# Side-chain substitutions in a minibinder against a HIT domain-containing protein

Target, a HIT domain-containing protein from Hyphomicrobiales: MTRAVARWGCFLPDLTRLASGSSTTNLPASISAIGALIARRVPCEDKDLDNMRAFELDPRLASDTTMIGRLGLCELRLMNDRRWPWLLLVPQREGVTEFHDLTPLDQTMLTFETGLVSKALKNLSGAAKINIGALGNIVPMFHLHIVARSDGDPNWPGPVWGYGTAETYEAAAANRFAADIRQAVLPA

Starting minibinder, 64 residues: GIAFLIPEDAPDEPDNTFLVYLDDNGEPLSMYDSDGEELSVELLKTEKFRELTIEEVWRIYARQ

A model of the two together, with the target as the first chain:
């Protein structure tokens, strides 16, 4: 017998794919299928599984950026390269290296946050364009780049990736820009 | 199209949020829970849901 508390989501696959409508509508009146699915959402194991679900930012992403803030799904960070106003969205999901590794709901939230951040960055920077992309060839942890671009910026009209050498912010300047972006994107 | 649903009596939490893909007539094609598991769309006939906007779902995420 599967323990309802400890292993519901891990041990009850048959409820996730109901075959035909008539047979599933005959569930006992005291137990709804959705109620059972929600009730199965408990940690499967002890503290070690909790640690496996905890997100830890890749040290290379951490060292190359300044923290701006947490959105709903993503942490928002400022690239330490003042040549372009350049942000990262990092979904807070351990083990995700590709966009398609995200759940359908998380993919939708990433898209929403990308739009929110892109609009704010364009407005704050006065940029002519926003460039968006995910590469991951060096740091496999999934992170989405959002970069403000204008005529005559470094390497225009070429991409920012791989061009030249980063020019780091003064700490106070990075913090001021991060605060401006945070004010524009975070919920009130 | 898409719809975001939460069971009528469930709290506003990401774990209770479901994504439904709709055809051009607004009929459900597929349904996913917050873990990405596909569920039978027949649950929409037997269970009560309330619909959320994308902004409401986002605010639920942001309250973690």

The site combined a largely hydrophobic helical surface on the target (P104, L105, T108, M109 and F112, flanked by acidic D106 and E113) with a second patch around target I34, I38 and R41. The binder's second helix lay against target M109 and F112, while its strands and loops reached L105 and the second patch.

All structures and outcomes here were computed, and no affinity was measured. Each variant was made from, and compared with, the best design so far, called the reference. Substitutions always name binder residues.

## 1. F4N, L39S and E42Q

Binder F4, on the first strand, packed against target L105 and T108, and loop residue L39 against target T16 and L37. E42, in the first helix, had no steady contact. The variant was predicted to bind far worse, and no reliable pose emerged. Making two hydrophobic contacts polar was a plausible cause, though neither was isolated.

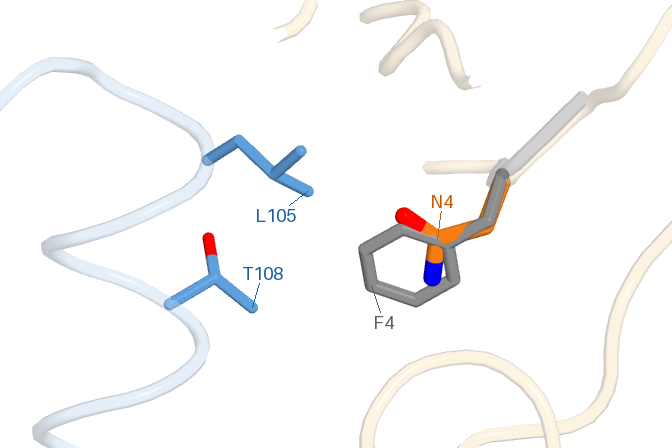
F4N near target L105 and T108, overlaid on the reference pose, with the old side chain gray, the new one orange and target residues blue. Dashes in these pictures mark polar contacts in a single prediction; only those that persist from model to model count as bonds in the text.

## 2. F4K, S40A and E42R

Of these binder residues, only F4 held the target steadily, at L105 and T108. Predicted binding was much worse, with no dependable placement. Lysine probably suited that nonpolar surface poorly, although the charge reversal at binder position 42 may have contributed.

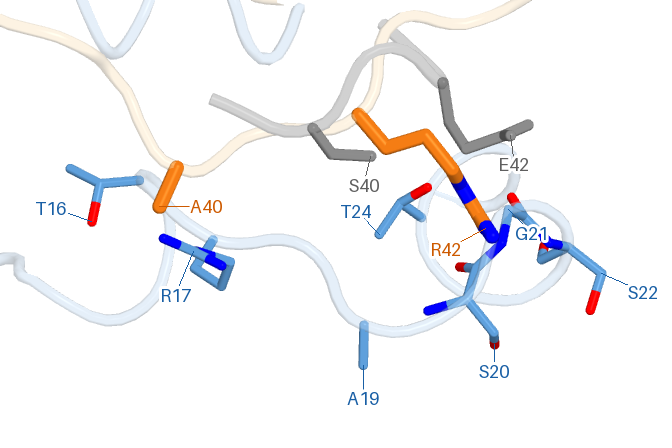
S40A and E42R overlaid on the reference pose, near target T16, R17 and A19 to S22.

## 3. L39R, S40A and E47N

Binder L39 rested on target T16 and L37, while S40 made no steady contact. Loop residue E47 packed on target I34 and hydrogen-bonded to the A33 backbone. This combination was predicted to bind far worse. In a shifted pose, binder R39 lay against target R41, N47 met target W8, and binder F49 left target I34. Charge repulsion and loosened packing were both possible causes.

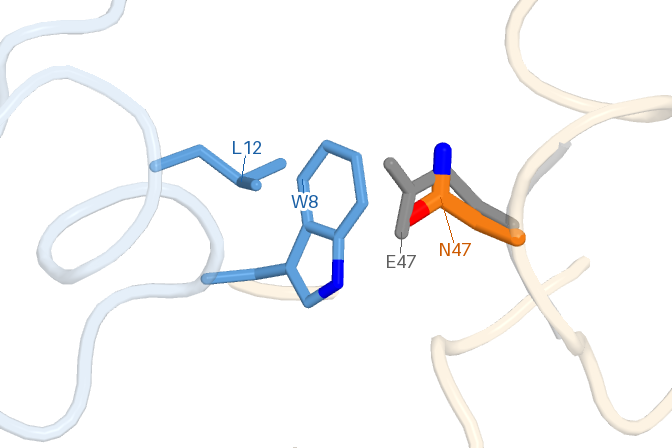
E47N near target W8 and L12, with the old binder overlaid on the new pose.

## 4. P14E

Binder P14, in a loop, only grazed target L105. With glutamate there, the design was predicted to bind worse. E14 formed a salt bridge with target R93 but also approached acidic D106. The pose shifted, separating binder I54 from target M109 and binder E55 from target F112, losses that may have outweighed the new bridge.

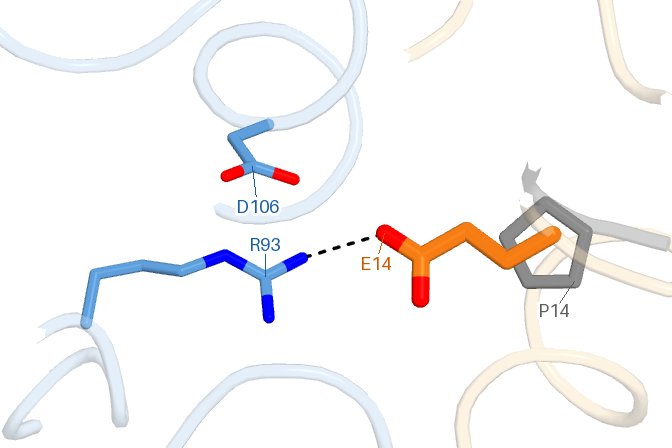
P14E with target R93 and D106.

## 5. F4L, D15L and E37I

Binder F4 covered target L105 and T108. In the loops, D15 made a backbone hydrogen bond to target R41, and E37 brushed target T16. Far worse binding was predicted. Binder L15 kept the hydrogen bond and packed on R41, I37 found no steady partner, and L4 scarcely reached target L105. Leucine may have been too small to replace the ring, though it was not tested alone.

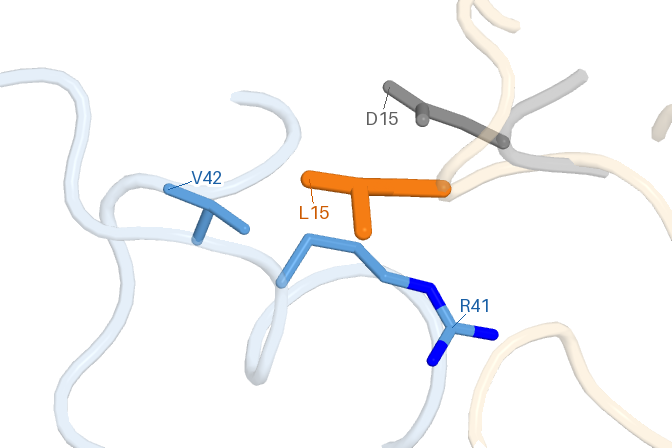
D15L with target R41 and V42.

## 6. W58F

Binder W58, in the second helix, packed on target M109, F112, E113, L116 and P187 and hydrogen-bonded to E113. The variant was predicted to bind much worse and had no trustworthy pose. Phenylalanine is aromatic but lacks a ring NH, so loss of the bond to E113 was a likely explanation.

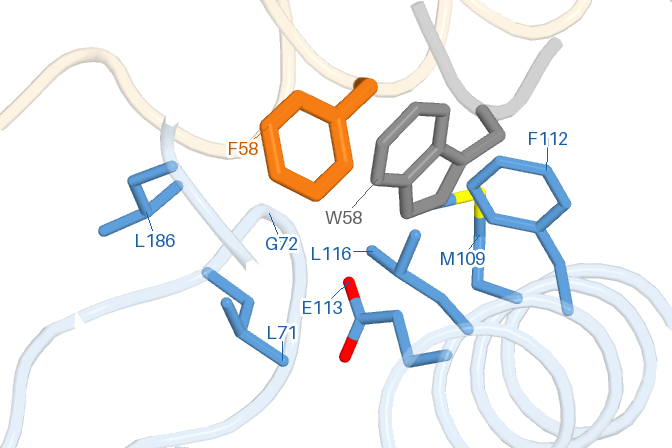
W58F among target M109, F112, E113 and L116.

## 7. E38K, L39R and I54L

Binder E38 lightly touched target T16, L39 packed on target T16 and L37, and I54, in the second helix, on target M109 and F112. Together these substitutions were predicted to bind far worse, leaving the pose uncertain. The added positive charge could not be separated from the change of shape at binder position 54.

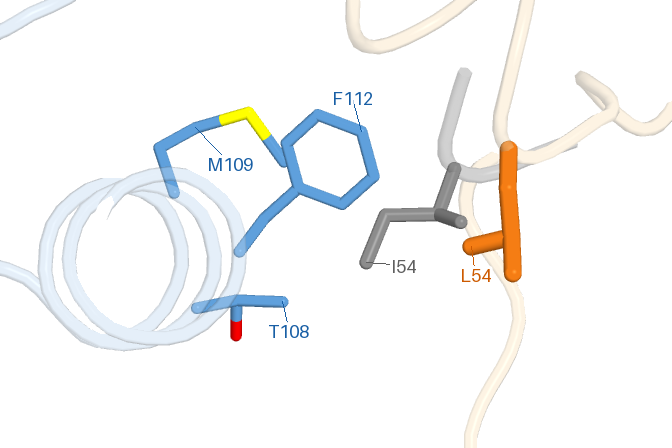
I54L overlaid on the reference pose, with target T108, M109 and F112.

## 8. F4Y, L19A and S34L

Binder F4 met target L105 and T108, L19 on the second strand met target P104, and loop residue S34 hydrogen-bonded to target R41. The prediction was for much worse binding, without a credible pose. An added hydroxyl, reduced packing on P104 or a bulkier loop could each have been responsible.

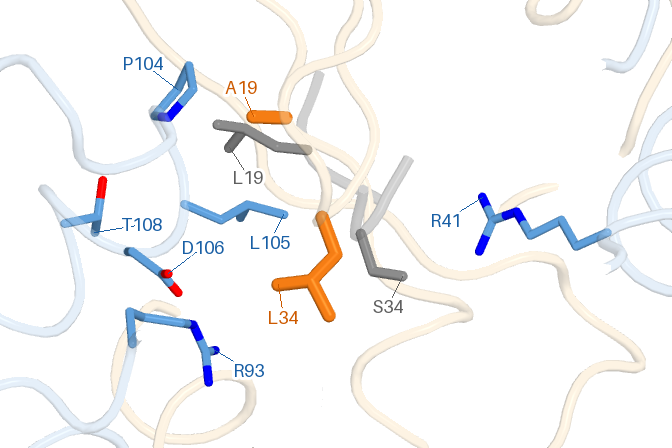
S34L and L19A near target R41, R93, P104 and L105.

## 9. S34M

This substitution replaced only the binder serine that bonded to target R41. The design was predicted to bind far worse. Binder M34 and L19 now packed on target L105, while binder Y61 lost that contact as the pose moved. The long side chain may have crowded the interface out of position.

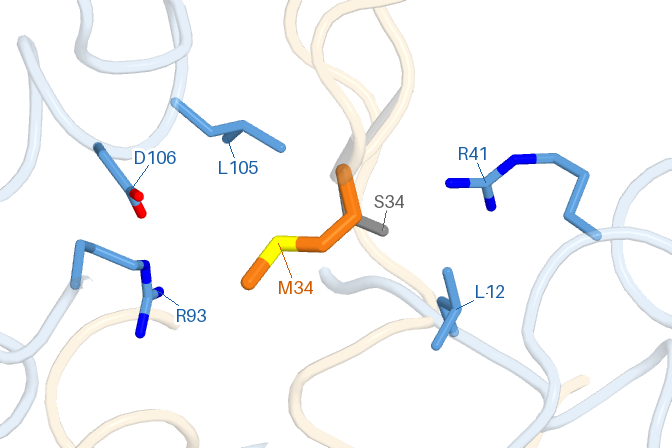
S34M near target R41 and L105, with the old binder overlaid on the new pose.

## 10. S34A, E42S and W58F

Binder S34 bonded to target R41, E42 had no steady partner, and W58 lay on the target helix, bonded to E113. Binding was predicted to be far worse, and the binder could not be placed reliably. W58F alone had done the same, so little could be inferred about the other two substitutions.

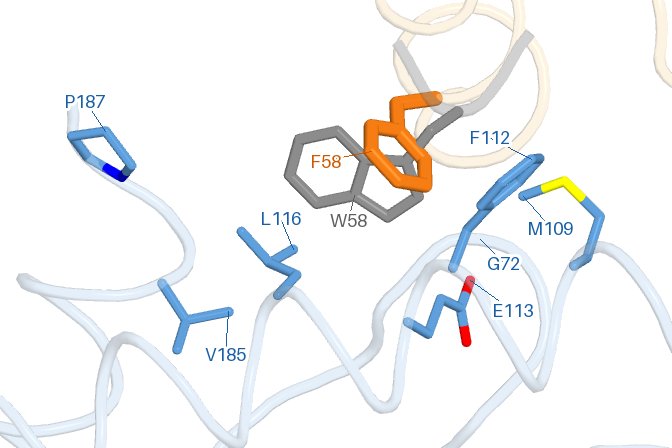
W58F with target M109, F112, E113 and L116.

## 11. P7L

Binder P7, on the first strand, packed against target I34 and I38. Leucine was predicted to bind much worse. It made no steady contact, and the shifted binder lost its D15 and D33 bonds to target R41 and its T17 packing on target L105. Proline's compact ring probably provided a fit that hydrophobicity alone could not.

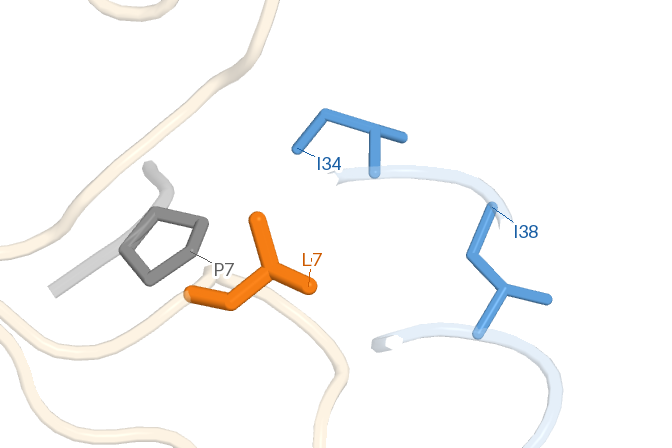
P7L with target I34 and I38.

## 12. S34A

Here the binder serine bonded to target R41 was shortened to alanine, with nothing else changed. The variant was predicted to bind better and became the reference. The pose shifted, and binder A34 only skimmed target T103 and L105. The hydrogen bond was evidently dispensable, but these faint contacts did not explain the gain.

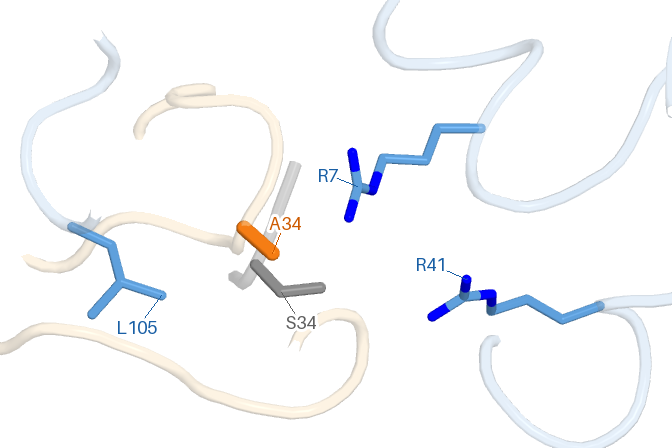
S34A near target R7, R41 and L105.

## 13. P14E, T17I and W58H

Binder P14 grazed target L105, and loop residue T17 packed on it. W58 contacted target M109, F112, E113 and L116, with a hydrogen bond to E113. Better binding was predicted, and all three substitutions were carried forward with S34A.

In the adjusted pose, binder E14 paired with target R93, and I17 offered L105 a fully nonpolar side chain. Binder H58 gave up target L116 but kept the other contacts, including the bond to E113, suggesting that a ring donor mattered more than ring size. No single substitution could be credited, and P14E alone had been unfavorable in the starting design.

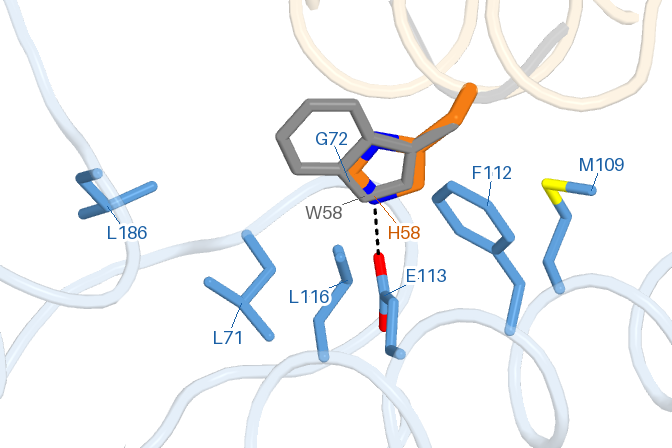
W58H among target M109, F112, E113 and L116.

## 14. G36V

Binder G36, in a loop, lay in faint contact with target T103 and P104. With valine, predicted binding was far worse. V36 packed on both, but the pose shifted, pulling binder Y32 off target P104 and binder E47 off target S32. The loop probably needed glycine's small size or backbone freedom.

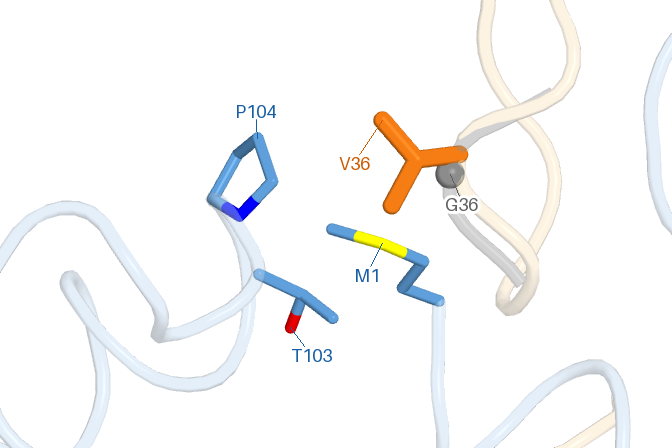
G36V near target T103 and P104, with the old binder overlaid on the new pose.

## 15. A34S

Binder A34, which just touched target T103, was returned to serine. The variant was predicted to bind about as well, and the reference was retained. Serine brushed target T103 and L105 without regaining its bond to R41, so alanine's earlier advantage appeared to depend on context. Binder E14 again approached target D106, suggesting that this proximity alone cost little.

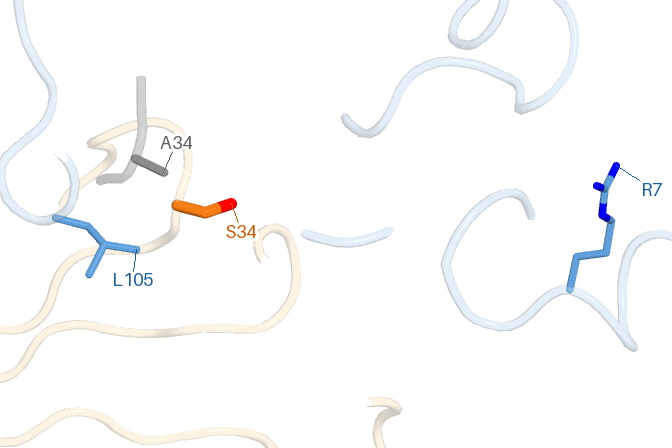
A34S near target R7 and L105.

## The final design

The best design was variant 13, carrying P14E, T17I, S34A and W58H. It was predicted to bind far better than the start, with a confidently modelled interface.

Final sequence: GIAFLIPEDAPDEEDNIFLVYLDDNGEPLSMYDADGEELSVELLKTEKFRELTIEEVHRIYARQ

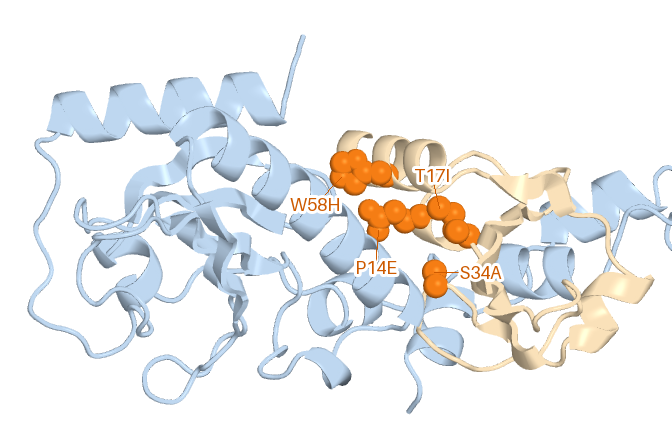
The final complex, with the target pale blue, the binder pale orange and side chains that differ from the start as orange spheres.

## What the target asks of a binder

The predictions favored nonpolar cover of the target's helical face, with binder F4 and I17 on L105, binder L19 and Y32 on P104, and binder I54, V57 and Y61 on M109. Every replacement of F4 fared poorly, though always alongside other substitutions. Polar partners bordered this core: binder Y61 bonded to target D106, and binder E14 paired with target R93, although that glutamate was favored only in combination. At binder position 58, the predictions favored a ring able to donate a hydrogen bond to target E113, either tryptophan or histidine, over phenylalanine.

At the second patch, binder P7, F18, L43 and F49 surrounded target I34, and binder E47 bonded to target S32 and A33. Bonds to target R41 were absent from the final interface. The predictions favored keeping proline at binder position 7, alanine or serine at 34, and glycine at 36. They argued against larger hydrophobic side chains at these positions, which displaced the binder and cost it contacts elsewhere.